User: The target is a capsular polysaccharide assembling protein CapF C-terminal domain-containing protein from Bacteria candidate phyla, possibly just one domain of it. The binder is a nanobody.

Target sequence: MDGLTFGVVEKPVYVRRDDRGVFEELINTGRWESVIAGRMAEGAVMGHHYHHHTIVFFFLLEGRSRIITVDVDTKARHEYEIRAGQGFVFRPSEARAIIHREDVRFLMLKSHRFDPQAPDLIDYQVS

Starting nanobody: QVQLVESGGGLVQAGGSLRLSCAASGIIVSQNIMAWYRQDPGKQRALVARIFSESNKQYDDSVKGRFTISRDNAKNTVHLQMNSLKPEDTAVYYCNAKDRSGDIEYWGQGTQVTVSS

What is the site like?

Reply: The target's strands contribute I36, M40, V45, M46, M108 and K110, and its loops add G47, H49, F114, P116 through P119, L121 and D123. Numbering is sequential along each chain and follows no antibody scheme. All structures and binding changes here are computed, and none is confirmed by measurement.

User: The first trial is I104R in CDR3, where isoleucine rests against the target's M40. What happens?

Reply: It ranks far lower, and no reliable binding pose emerges. A charged arginine is probably a poor partner for the nonpolar methionine. The starting design remains the parent sequence, the best so far, on which each trial builds.

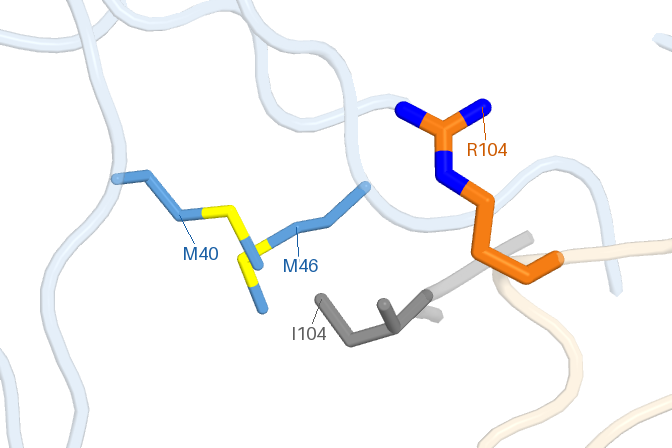
I104R is shown near target M40 and M46, with the old side chain gray, the new one orange and target residues blue. These views use one predicted model apiece and draw its polar contacts as dashes; the text goes by what most predictions agree on, which may be fewer bonds.

User: In CDR2, F52 lies against the target's P116 and P119. What does F52L do?

Reply: It is predicted to weaken binding sharply, and the nanobody cannot be placed with confidence. Proline rings stack well on aromatic faces, which leucine lacks, so being hydrophobic may not be enough here.

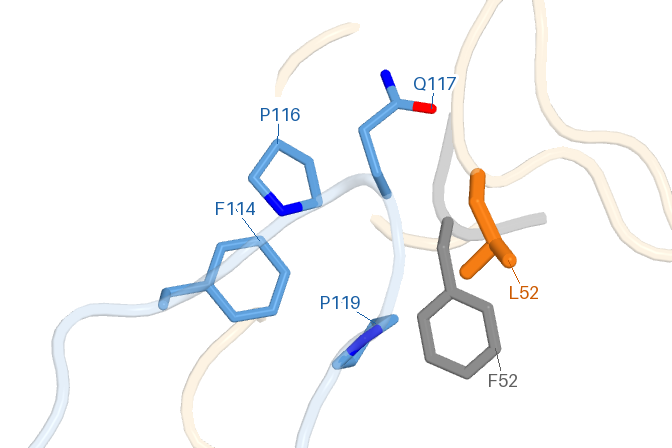
F52L is shown with target F114, P116, Q117 and P119.

User: And F52Y, facing the same prolines?

Reply: That ranks higher and becomes the parent sequence. Tyrosine keeps the packing on both prolines, consistent with a need for an aromatic ring, while the nanobody's G102 loses its backbone hydrogen bond to target H49. The contacts do not explain the gain.

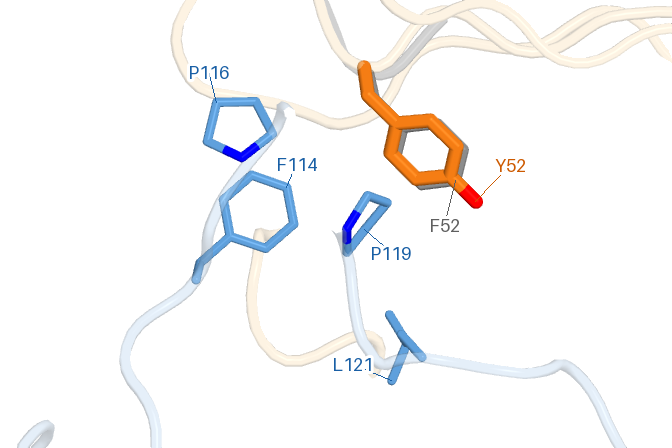
F52Y is shown with target F114, P116, P119 and L121.

User: G102 in CDR3 now only grazes the target's G47, H49 and L121. How does G102P fare?

Reply: It is predicted to destabilize the complex severely, leaving no dependable pose. Proline restricts the backbone and removes its amide hydrogen, so the loop may need glycine's flexibility or small size.

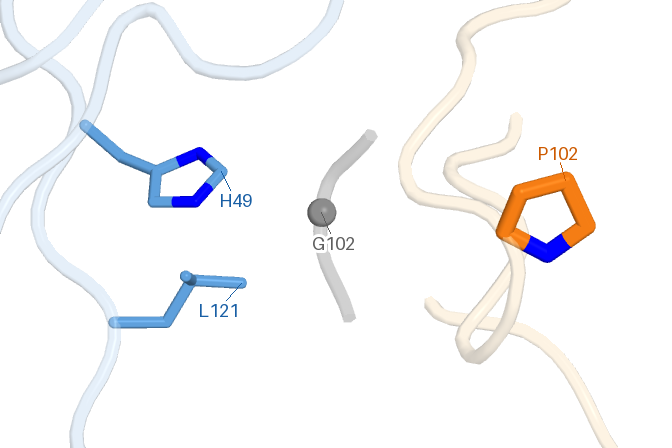
G102P, laid onto the earlier design's pose, is shown with target H49 and L121.

User: What about I33L in CDR1, where isoleucine touches the target's F114?

Reply: The replacement is expected to reduce affinity. Leucine still meets F114, but the nanobody's N56 loses its hydrogen bond to the backbone of target Q117. The different branching may shift the neighboring CDR2 loop.

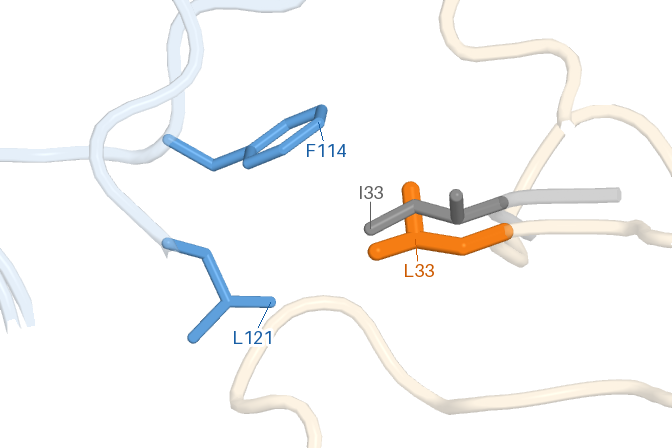
I33L is shown with target F114 and L121.

User: S101 in CDR3 hydrogen-bonds through its backbone to the target's H49. What comes of S101H?

Reply: This variant ranks lower. Histidine packs against target I36 and K110 and hydrogen-bonds to K110 through both backbone and side chain, while the bond to H49 disappears. Its bulk may push the loop into a less favorable position despite the added contacts.

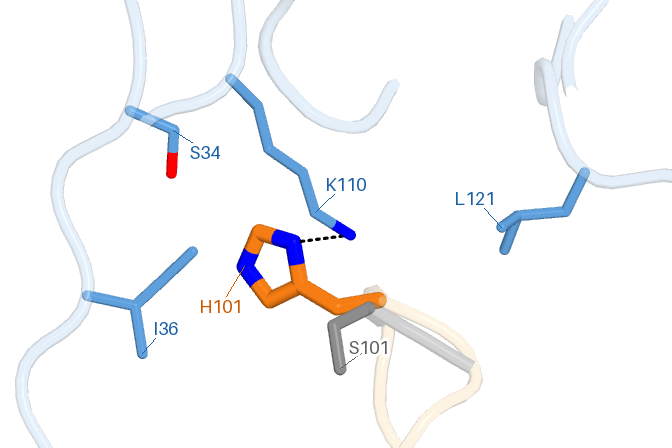
S101H is shown with target S34, I36, K110 and L121.

User: N56 in CDR2 hydrogen-bonds to the backbone of target P116 and Q117, and also leans on Q117. What does N56L do?

Reply: A large loss of affinity is expected, and no convincing pose is found. Leucine is close to asparagine in size, but its side chain cannot form hydrogen bonds, which is the likely problem.

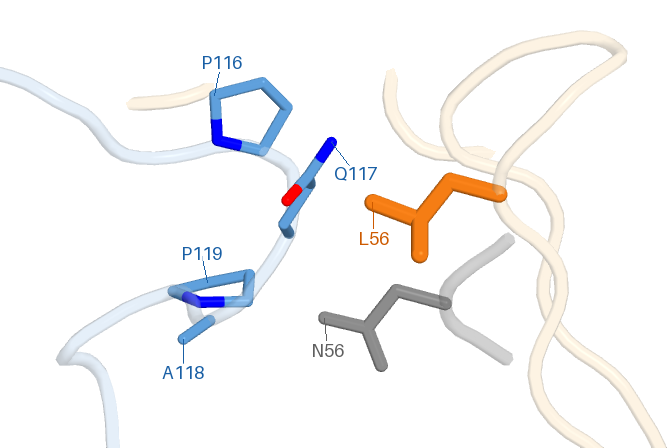
N56L is shown with target P116, Q117, A118 and P119.

User: How about N56I, replacing that same hydrogen-bonding asparagine?

Reply: It also ranks far lower. Isoleucine packs against target P116 and Q117 without the hydrogen bonds. Elsewhere in the nanobody, S53 loses its bond to target Q117 and I104 leaves target M40, while G102 and D103 gain bonds to target H49. Those gains apparently cannot make up for a loosened CDR2.

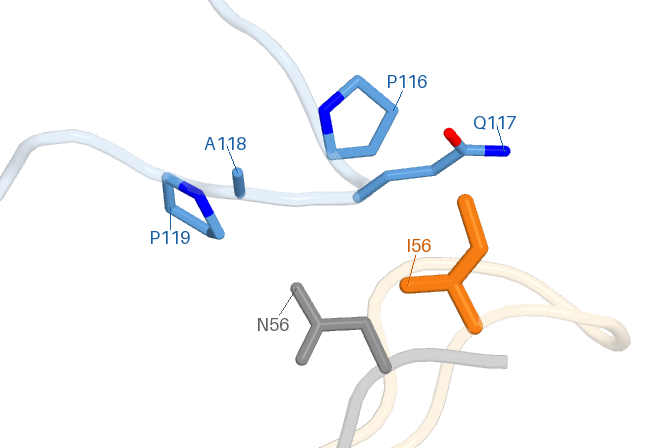
N56I is shown with target P116, Q117, A118 and P119.

User: S53 in CDR2 hydrogen-bonds to the target's Q117. What is the outcome of S53P?

Reply: Binding is predicted to weaken greatly, with no trustworthy pose. Proline removes the hydroxyl and constrains the loop, and either effect could be responsible.

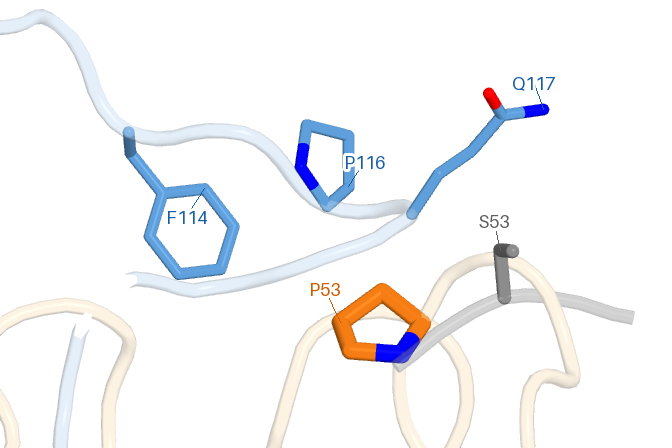
S53P is shown with target F114, P116 and Q117.

User: R50 in CDR2 forms a salt bridge with the target's D123. What does R50N change?

Reply: The design ranks far lower and has no well-defined placement on the target. Asparagine is neutral and much shorter, so it probably lacks both the charge and the reach to pair with the aspartate.

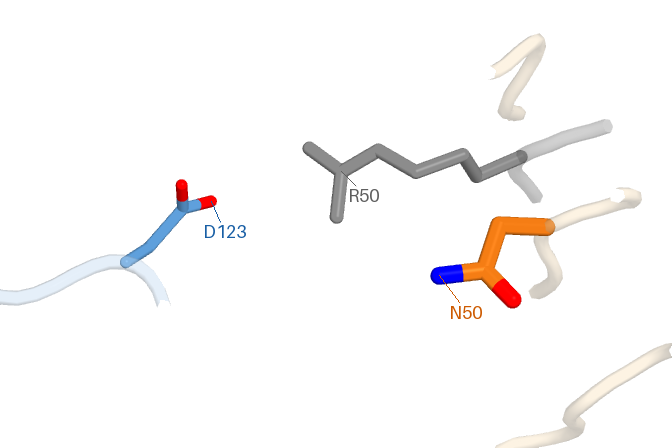
R50N is shown with target D123.

User: Back at N56, with its bonds to the target backbone at P116 and Q117, what about N56A?

Reply: It is predicted to destabilize the complex greatly. Alanine hardly reaches either residue, although the nanobody's Y37 gains a hydrogen bond to target D123. Since small and large nonpolar side chains all fare poorly, the missing amide is a likelier cause than crowding.

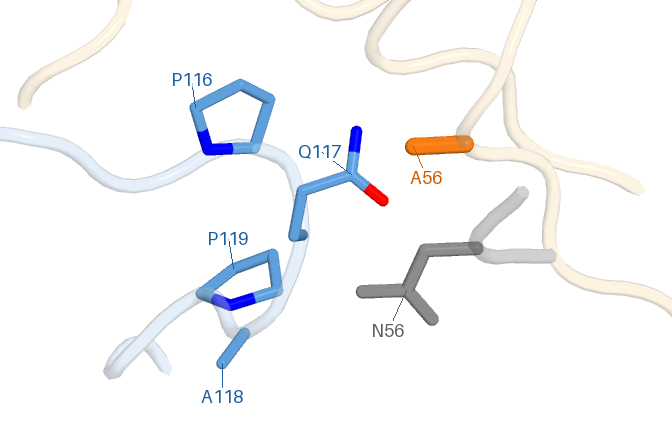
N56A is shown with target P116, Q117, A118 and P119.

User: R100 in CDR3 lies against the target's F114. How does R100H do?

Reply: It is expected to enhance affinity, and it joins F52Y in the parent sequence. Histidine still packs against F114, so the contacts alone do not explain the improvement. A shorter, mostly neutral side chain may be easier to accommodate there.

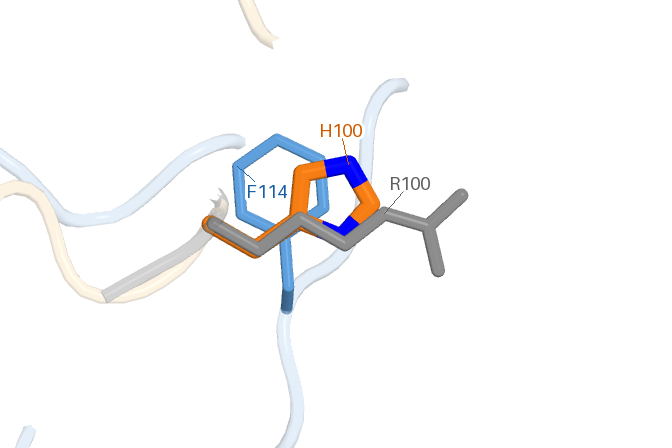
R100H is shown with target F114.

User: With H100 now against target F114, what does H100N do?

Reply: It ranks about the same, and the parent sequence keeps histidine. Asparagine also packs on F114, so a ring appears unnecessary. What the two share, relative to arginine, is a compact polar side chain with little or no charge.

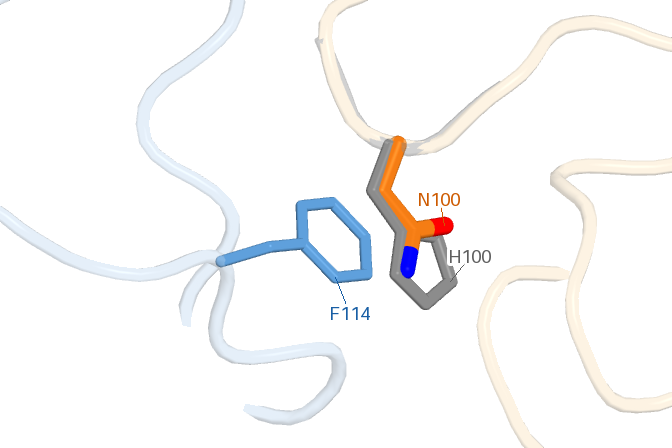
H100N is shown with target F114.

User: D103 in CDR3 touches the target's M46 and hydrogen-bonds to the backbone of target G47. What follows from D103R?

Reply: The predicted drop in affinity is large, and no credible pose remains. Arginine reverses the charge and adds considerable length, probably disrupting the backbone bond and crowding the site.

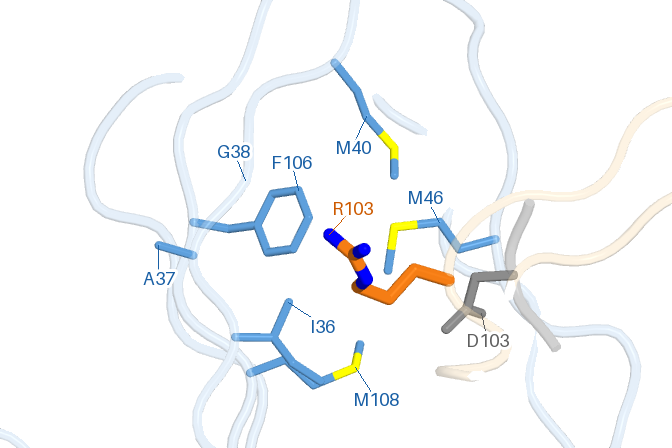
D103R is shown with target I36, A37, G38, M40, M46, F106 and M108.

User: S55 in CDR2 hydrogen-bonds to the target's Q117. What about S55T?

Reply: Predicted binding is essentially unchanged, so the parent sequence keeps serine. Threonine retains a hydroxyl and the bond to Q117, and its extra methyl seems to be tolerated.

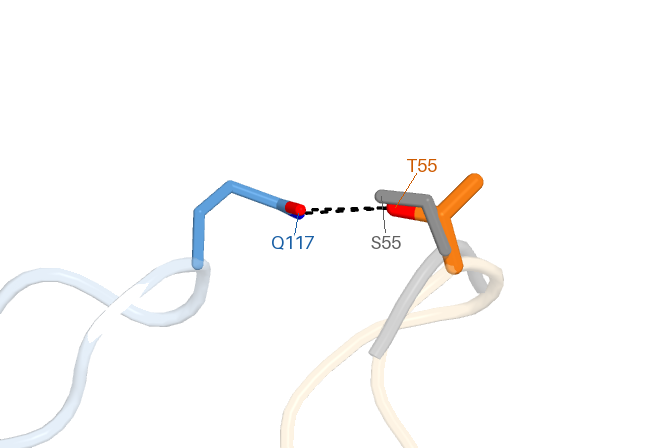
S55T is shown with target Q117.

User: Which design is best overall?

Reply: F52Y+R100H ranks far higher than the starting nanobody, and its predicted interface is moderately confident.

Final sequence: QVQLVESGGGLVQAGGSLRLSCAASGIIVSQNIMAWYRQDPGKQRALVARIYSESNKQYDDSVKGRFTISRDNAKNTVHLQMNSLKPEDTAVYYCNAKDHSGDIEYWGQGTQVTVSS

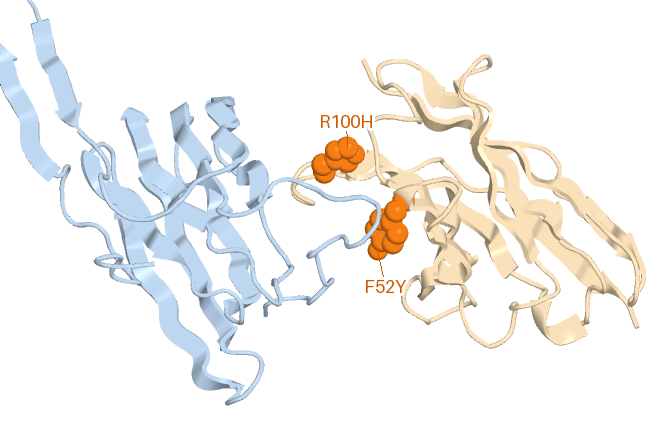
The whole final complex is shown with the target pale blue, the nanobody pale orange and the side chains that differ from the start as orange spheres.

User: What does this target want from a binder?

Reply: The predictions favor a CDR2 fitted to the target's P116 to P119 loop. That means an aromatic ring at nanobody position 52, preferably tyrosine, against the prolines, asparagine at 56 to bond with the backbone, and small hydroxyl side chains facing target Q117: serine at 53, and serine or threonine at 55. The nanobody's R50 and K98 supply positive charge for target D123, although K98 is untested.

Against target F114, the predictions prefer isoleucine over leucine at nanobody position 33, and histidine or asparagine over arginine at 100. They also favor keeping the nanobody's compact S101, G102 and D103 along target M46, G47 and H49, and keeping I104, although its contact with target M40 is not evident in the final model.

In the nanobody, they disfavor leucine at 52, nonpolar side chains at 56, proline at 53 or 102, histidine at 101, arginine at 103 or 104, and a short, neutral replacement for R50.